Mutating a minibinder against a DinB-like protein from Aureispira

The target was a DinB-like domain-containing protein from Aureispira, possibly just one domain of it. Its site combined several helices, a short strand and the loops beside them, and the starting binder was a helical miniprotein of 67 residues.

Target sequence: MNLTAIINELETWIPKRELFNKEVTNSSIGWQISHSLKVINGVAKLLPKSNPADYKWQFNFARILILTTGNIPRGRAKAPKIVQPKEDEMTEDNLQELFAETKKNLAIALKTPPKAHFDHPYFGLLKRDKAFRFLAIHTRHHLKIIEDVAKRMN

Starting binder: DEESLMRRMMRSMAENAARMLRRAARSDDDDGERLRFAIFFFYDFADYFFGDGSDDFYRLLLRLLRR

Structure prediction before any mutation:
């Protein structure tokens, strides 16, 4: 599933943003949406700022494992406050604005050269298409959490 | 096995984080600012990967930074 399709699916969850279930996660669906978009938007802003000529492949076990398996293990701990969305960021209007900003920045990132990259704190250098794959894997991870929250409300 | 795989993952992530933090601390230019932004945005990702084991990750990271 490509990143654009995953973002569109994530957007369909805005009406249920206030739902949460502590048996699945310590945060609301709105938190999951906002966090996912902040990560996508942050990476999308970094790719155009890179110099493609500076890209050099480096071995990184965690990066290779995540990109090969396509899965992020699900933890139960809350995200730290630094990346945690604030409550006013989870309103319908603010989520809609964040989606619009993210789609705009992603459109710009899609036009960068193939060796555009960013330096992930844990995975090292991610070239443009690997960065998009990472974002798809990361966002799908949160989408699965959202789906579990919604299903367990039965 | 799964525990051995997760320990290799933890070491890989901590080693790269230590490298990036040292590089960000040494640079005042635009490259350093981009590294600090990426660190600020992503450094807590370990809590998702390790859950209750994240204390072990942060202890390893601090040890690597002292070298």
């Amino acid at each position: 599933m490509n990143l654009t399709a995953i973002i569109n699916e994530l957007e369909t969850w805005i009406p249920k943003r206030e739902l949460f279930n502590k048996e699945v996660t310590n945060s609301s669906i709105g938190w999951q949406i906002s966090h996912s978009l902040k990560v996508i938007n942050g990476v999308a802003k970094l790719l155009p700022k890179s110099n493609p000529a500076d890209y050099k492949w480096q071995f990184n076990f965690a990066r290779i494992l995540i990109l090969t398996t396509g899965n992020i293990p699900r933890g139960r701990a809350k995200a730290p406050k630094i990346v945690q969305p604030k409550e006013d960021e989870m309103t319908e209007d603010n989520l809609q604005e964040l989606f619009a900003e993210t789609k705009k920045n992603l459109a710009i990132a899609l036009k960068t050269p193939p060796k555009a990259h960013f330096d992930h704190p844990y995975f090292g250098l991610l070239k443009r298409d690997k960065a998009f794959r990472f974002l798809a894997i990361h966002t799908r991870h949160h989408l699965k959490i959202i789906e579990d929250v919604a299903k367990r409300m039965n | 096995d799964e525990e051995s795989l997760m320990r290799r993952m933890m070491r890989s992530m901590a080693e790269n984080a230590a490298r990036m933090l040292r590089r960000a601390a040494r640079s005042d230019d635009d490259d350093g600012e981009r590294l600090r932004f990426a660190i600020f945005f992503f450094y807590d990702f370990a809590d998702y990967f390790f859950g209750d084991g994240s204390d072990d990750f942060y202890r390893l990271l601090l040890r690597l930074l002292r070298r």

All structures were computed, and every outcome came from comparing predicted interfaces rather than from measurement.

Round 1 tried Met13Val and Arg19Asn, and honestly, the mutant looked like a step backward in the prediction. In the starting design, my baseline for comparison, Met13 lay against target Tyr122 and Arg19 formed a salt bridge with target Asp119. The mutant could not be placed reliably, so lost reach, lost charge or both may have been responsible.

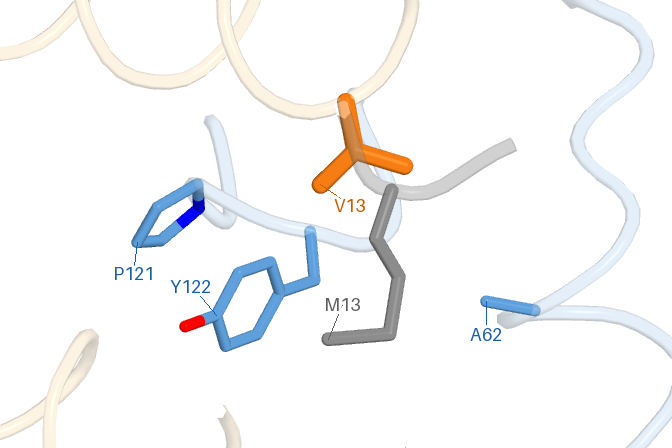
Met13Val near target Ala62, Pro121 and Tyr122, with the old side chain gray, the new one orange and target residues blue. Throughout, dashed lines are the polar contacts of just the one model drawn; only those that persist from model to model count as bonds in the text.

Under Asn16Ser and Phe40Ile, in round 2, the interface was predicted to weaken. Binder Asn16 had hydrogen-bonded to the backbone of target His120 and Pro121, while Phe40 had no consistent partner. No dependable pose emerged. Serine may have been too short for those bonds, though the pairing left that uncertain.

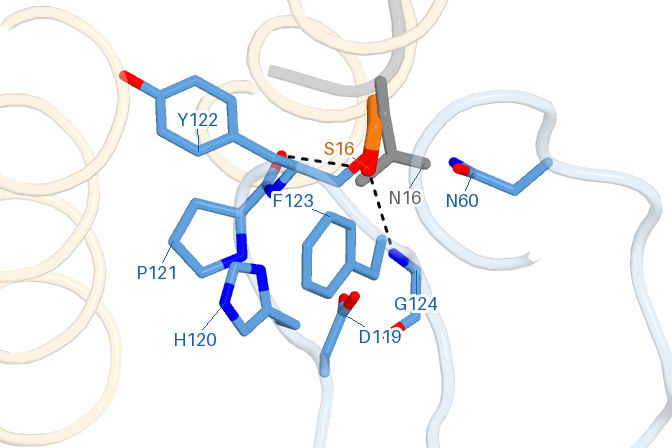
Asn16Ser beside the target segment from Asp119 to Gly124.

Round 3 tested Asn16Gln alone, and the prediction placed it below the baseline. Again the binding arrangement was unclear. Glutamine kept the amide but added a carbon, suggesting that the bonds to the target backbone depended on precise length.

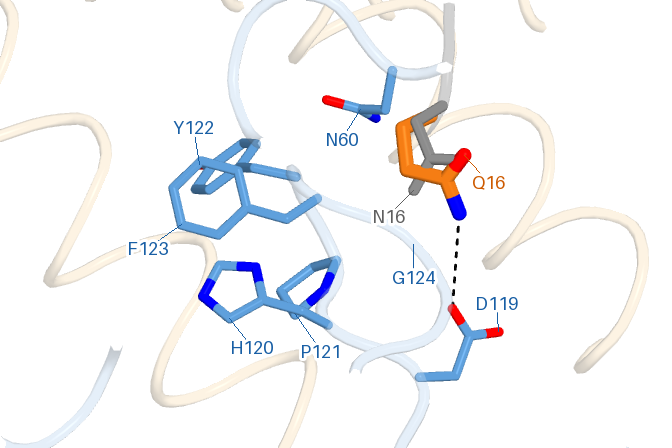
Asn16Gln with target His120, Pro121 and Tyr122.

Round 4 combined Met9Leu, Ala38Met, Phe40Tyr and Tyr48Asp, which likely won on predicted binding. In the binder's first helix, Leu9 kept target Ala62 and traded Ile66 for Leu65. In the second, Met38 only grazed target Pro121, as alanine had, while Tyr40 found target Lys38. Asp48 gave up tyrosine's packing on target Trp31 and His142, instead touching His141 and making a backbone hydrogen bond with Gly75. Binder Ser12 lost its bond to target Asn60. No single mutation could be credited, and all four entered the baseline.

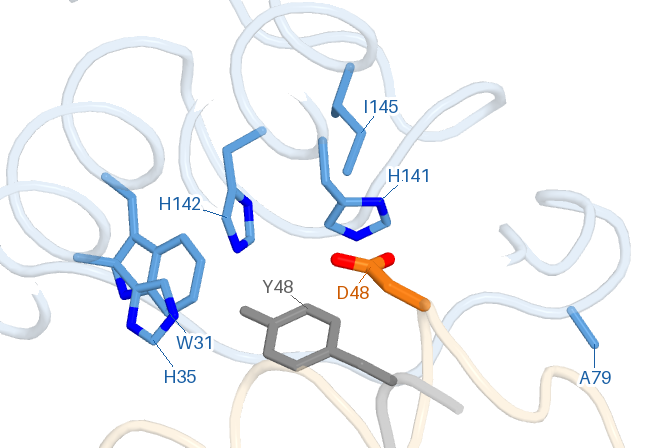
Tyr48Asp among target Trp31, His35, His141 and His142.

With Asn16Met, in round 5, the binder was expected to bind much less strongly. It had no trustworthy pose. Methionine could not replace the amide's hydrogen bonds, which probably left the backbone of target His120 and Pro121 without a partner.

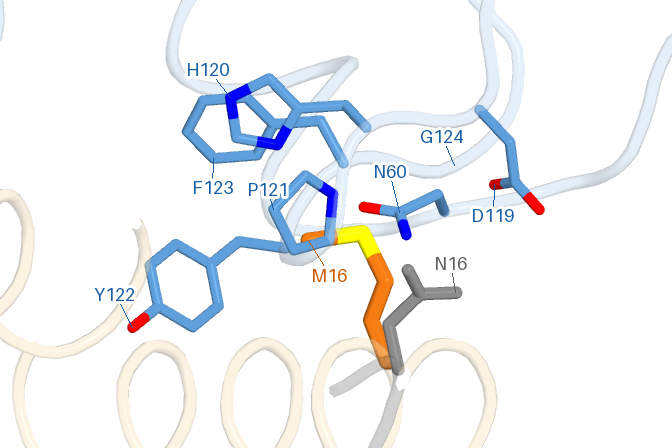
Asn16Met laid onto the earlier design's pose, near target His120, Pro121 and Tyr122.

Due to Met13Trp and Asn16Ile, in round 6, the modelled interaction was severely undermined. Binder Met13 had nestled against target Tyr122 and Phe123, and the mutant's position was unresolved. Tryptophan may have crowded those rings, but losing the Asn16 amide could have been enough.

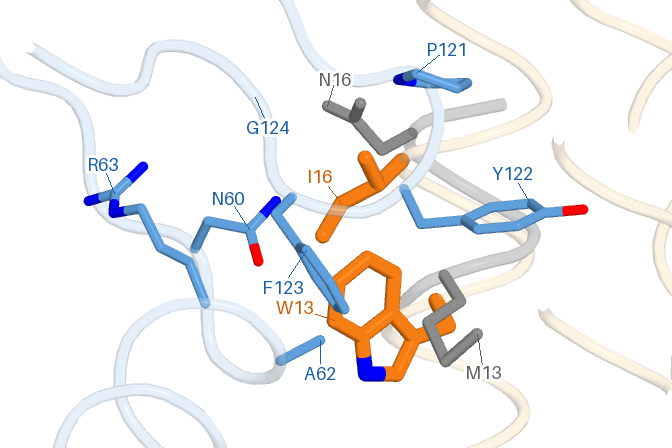
Asn16Ile and Met13Trp overlaid on the earlier design's pose, with target Ala62, Pro121, Tyr122 and Phe123.

Round 7 brought Asn16Asp, which looked like a big step backward in the model. It too lacked a convincing pose. Aspartate matched asparagine's shape, but its charged side chain could not donate hydrogen bonds to backbone carbonyls. Together, the variants suggested that this position needed both the amide and its exact reach.

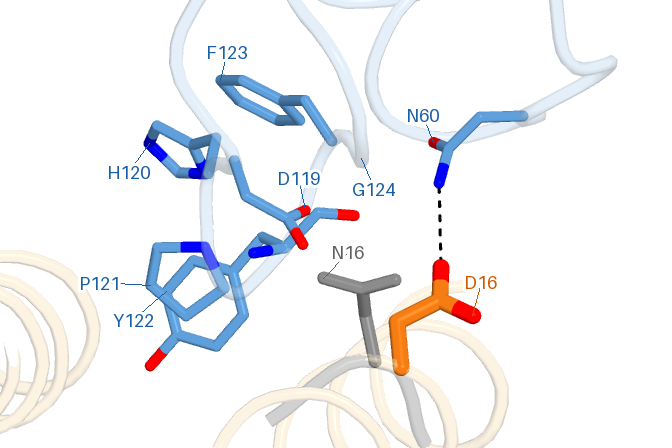
Asn16Asp next to target Asp119, His120, Pro121 and Tyr122.

Under Met20Phe, in round 8, the computed interface became stronger. Both side chains rested on target Asp119 and Pro121, so no new partner explained the gain. A flat, rigid ring may simply have covered the proline better. Phe20 joined the baseline.

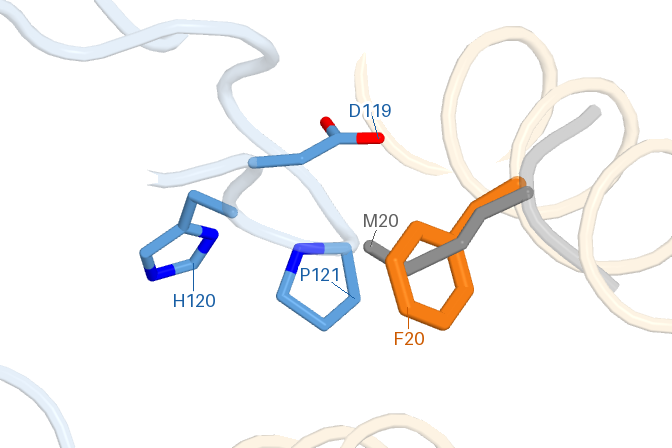
Met20Phe by target Asp119, His120 and Pro121.

Round 9 made Phe41Leu, and the prediction put it above the baseline. In the binder's second helix, leucine kept target Val39 and Pro121 but let go of His120 and Phe134. Elsewhere, binder Ser12 gained packing on target Ala62, Arg34 reached target Leu46, and Tyr40 hydrogen-bonded to target His35. Binder Asp44 and Asp48 lost bonds to target His142 and His141, respectively. The smaller side chain perhaps let the helix settle differently, and it was carried forward.

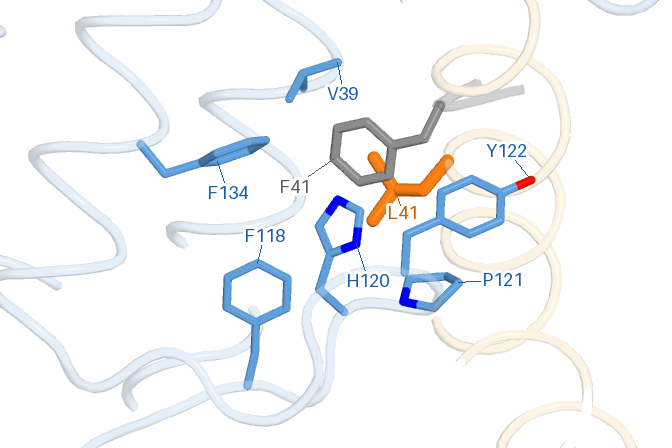
Phe41Leu amid target Val39, His120, Pro121 and Phe134.

Ala17Trp, in round 10, likely lost heavily on predicted binding. Tryptophan kept alanine's backbone hydrogen bond with target Pro121 and its contact with Tyr122, and added packing on Pro121. However, binder Phe20, Phe45 and Phe49 came away from target Pro121, His120 and Phe123, respectively. The bulky ring apparently acted as a wedge where the chains needed to sit close.

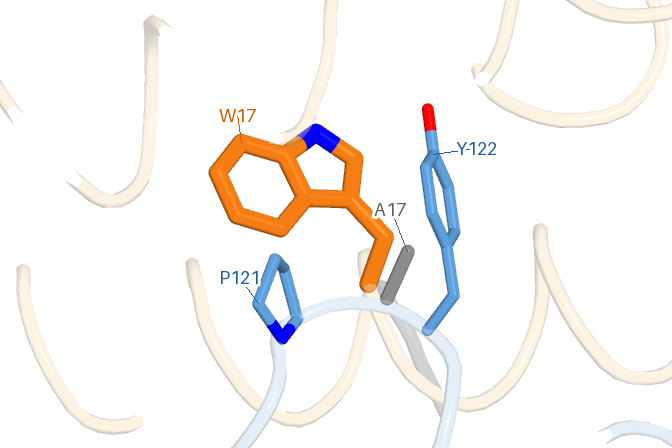
Ala17Trp with target Pro121 and Tyr122.

Given Arg8Tyr and Glu33Val, in round 11, the binder was predicted to hold the target far less strongly. Tyr8 only brushed target Phe61, where arginine had packed, and Val33 lost glutamate's salt bridge with target Lys45. Binder Phe49 also left target Phe123. Binder Asp44 and Asp48 gained hydrogen bonds to target histidines and Phe45 reached target Ile72, evidently without compensating. Either mutation could have caused the drop.

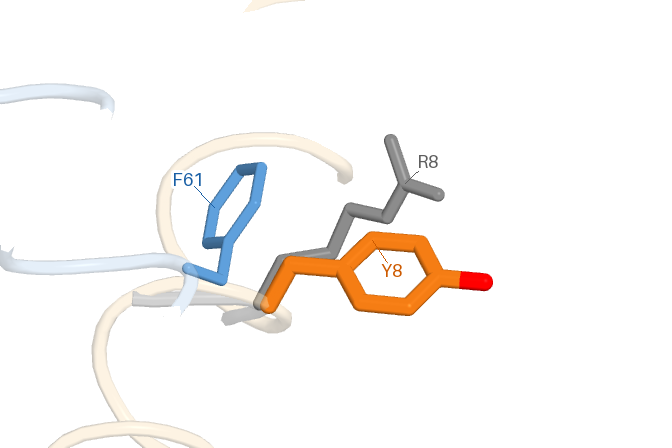
Arg8Tyr beside target Phe61.

Round 12 paired Phe42Ile with Asp44Gln, and the modelled interaction was reinforced. Ile42 kept the packing and backbone hydrogen bond with target Tyr122 and added Pro121. Gln44 lost aspartate's hydrogen bond to target His35 but lay against both His35 and Trp31. Binder Phe37 and Met38 picked up target Phe118 and Leu9 gained target Leu65, while Ser12 and Phe20 lost packing on target Ala62 and Asp119. A closer hydrophobic fit plausibly explained the gain, and the pair entered the baseline together.

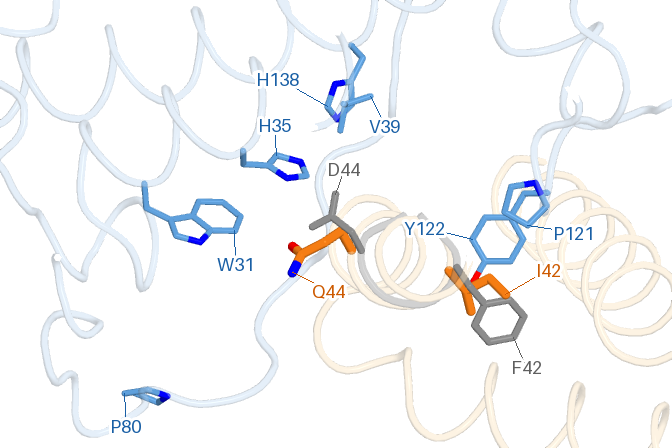
Phe42Ile and Asp44Gln with target Trp31, His35, Pro121 and Tyr122.

Honestly, round 13's Phe49Val and Leu64Tyr looked like a wash in the prediction. Val49 kept target Pro73, dropped Ile66, Ile72 and Phe123, and added a backbone hydrogen bond with Gly75. Binder position 64 had no steady partner either way. Binder Phe45 reached target Ile72, and Asn16 shifted a bond from target Pro121 to the Tyr122 backbone, while Ala17 lost its bond to Pro121. Gains and losses may have cancelled, and the baseline stayed.

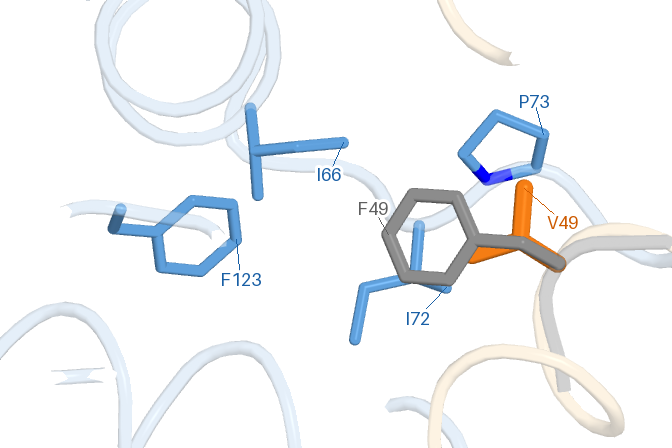
Phe49Val near target Ile66, Ile72, Pro73 and Phe123.

Under Arg34Phe, Tyr40Ser, Leu41Met and Ile42Phe, in round 14, the predicted interface became much weaker. Binder positions 34 and 42 kept their partners, but Ser40 lost tyrosine's hold on target His35 and Lys38, and Met41 exchanged target Phe118 and Pro121 for His120 and Phe134. Binder Phe37, Phe45 and Phe49 also shed contacts, although Arg19 regained its salt bridge with target Asp119. The second helix seemed less well seated, but the blame could not be divided.

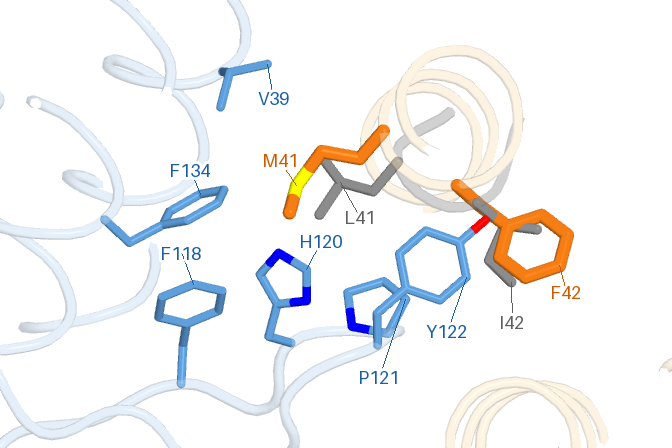
Leu41Met and Ile42Phe with target Val39, Phe118, Pro121, Tyr122 and Phe134.

Round 15 tried Arg67Gln, which the prediction ranked about level with the baseline. Neither residue engaged the target steadily from the binder's C-terminal end, so the charge there probably mattered little. It was not kept.

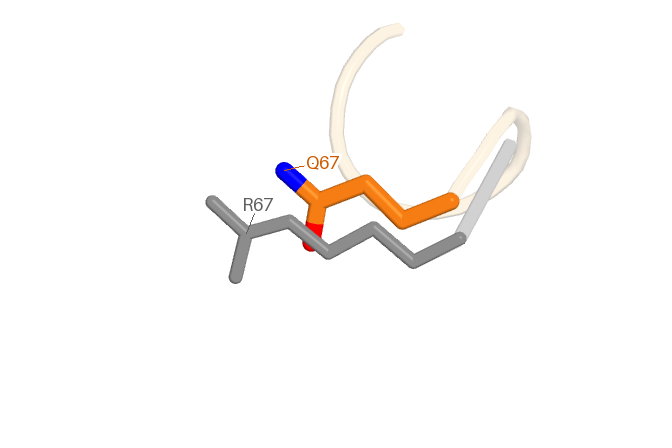
Arg67Gln, with no target residue close enough to draw.

Tyr58Phe, in round 16, likely tied on predicted binding. Tyrosine had no regular contact from the binder's third helix, and phenylalanine only skimmed target Tyr122. The hydroxyl seemed dispensable, and the baseline remained unchanged.

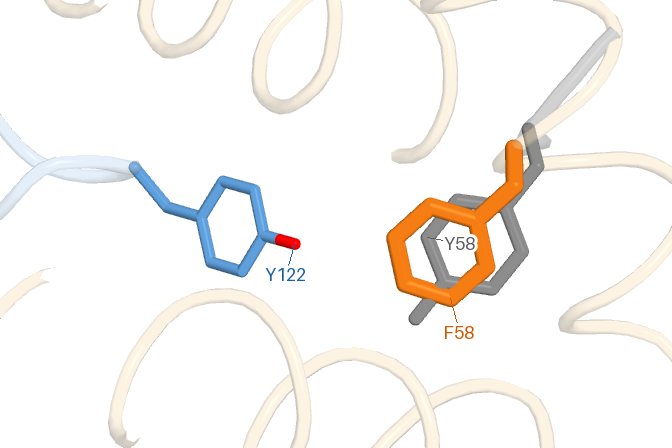
Tyr58Phe near target Tyr122.

The best design was therefore the one from round 12, carrying Met9Leu, Met20Phe, Ala38Met, Phe40Tyr, Phe41Leu, Phe42Ile, Asp44Gln and Tyr48Asp. It was predicted to bind far better than the start, with a confidently modelled interface.

Final binder: DEESLMRRLMRSMAENAARFLRRAARSDDDDGERLRFMIYLIYQFADDFFGDGSDDFYRLLLRLLRR

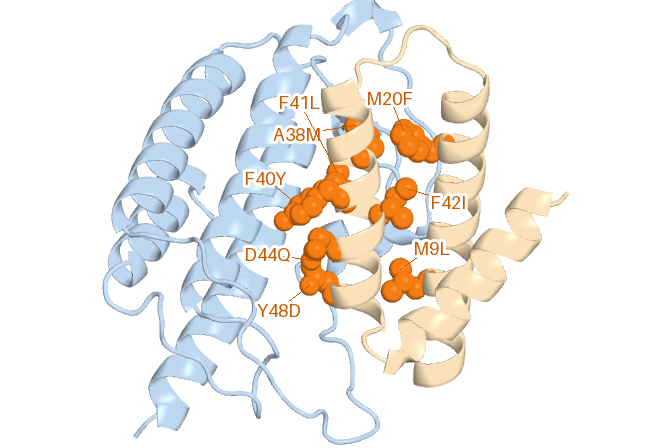
The whole final complex, with the target pale blue, the binder pale orange and side chains that differ from the start shown as orange spheres.

Overall, the predictions favored a close fit around the target's Phe118 to Phe123 segment. That meant asparagine at binder position 16 for the backbone hydrogen bonds, a small residue at 17, an aromatic ring at 20 over target Pro121, and leucine rather than phenylalanine at 41. Hydrophobic binder residues Met13, Phe37, Met38, Ile42 and Phe45 surrounded the same segment, though their individual contributions were not isolated. Further out, the favored design kept binder Leu5, Arg8 and Leu9 on the target's Phe61 to Leu65 patch, Tyr40 and Gln44 against target His35, and salt bridges from Arg23, Glu33 and Asp52 to target Asp119, Lys45 and Lys81.

The clearest things to avoid were replacing binder Asn16 and putting bulk at 17. Combinations that removed the Glu33 salt bridge or the Tyr40 ring also fared badly in the predictions, while the mutations tried at binder positions 58 and 67 offered no expected gain.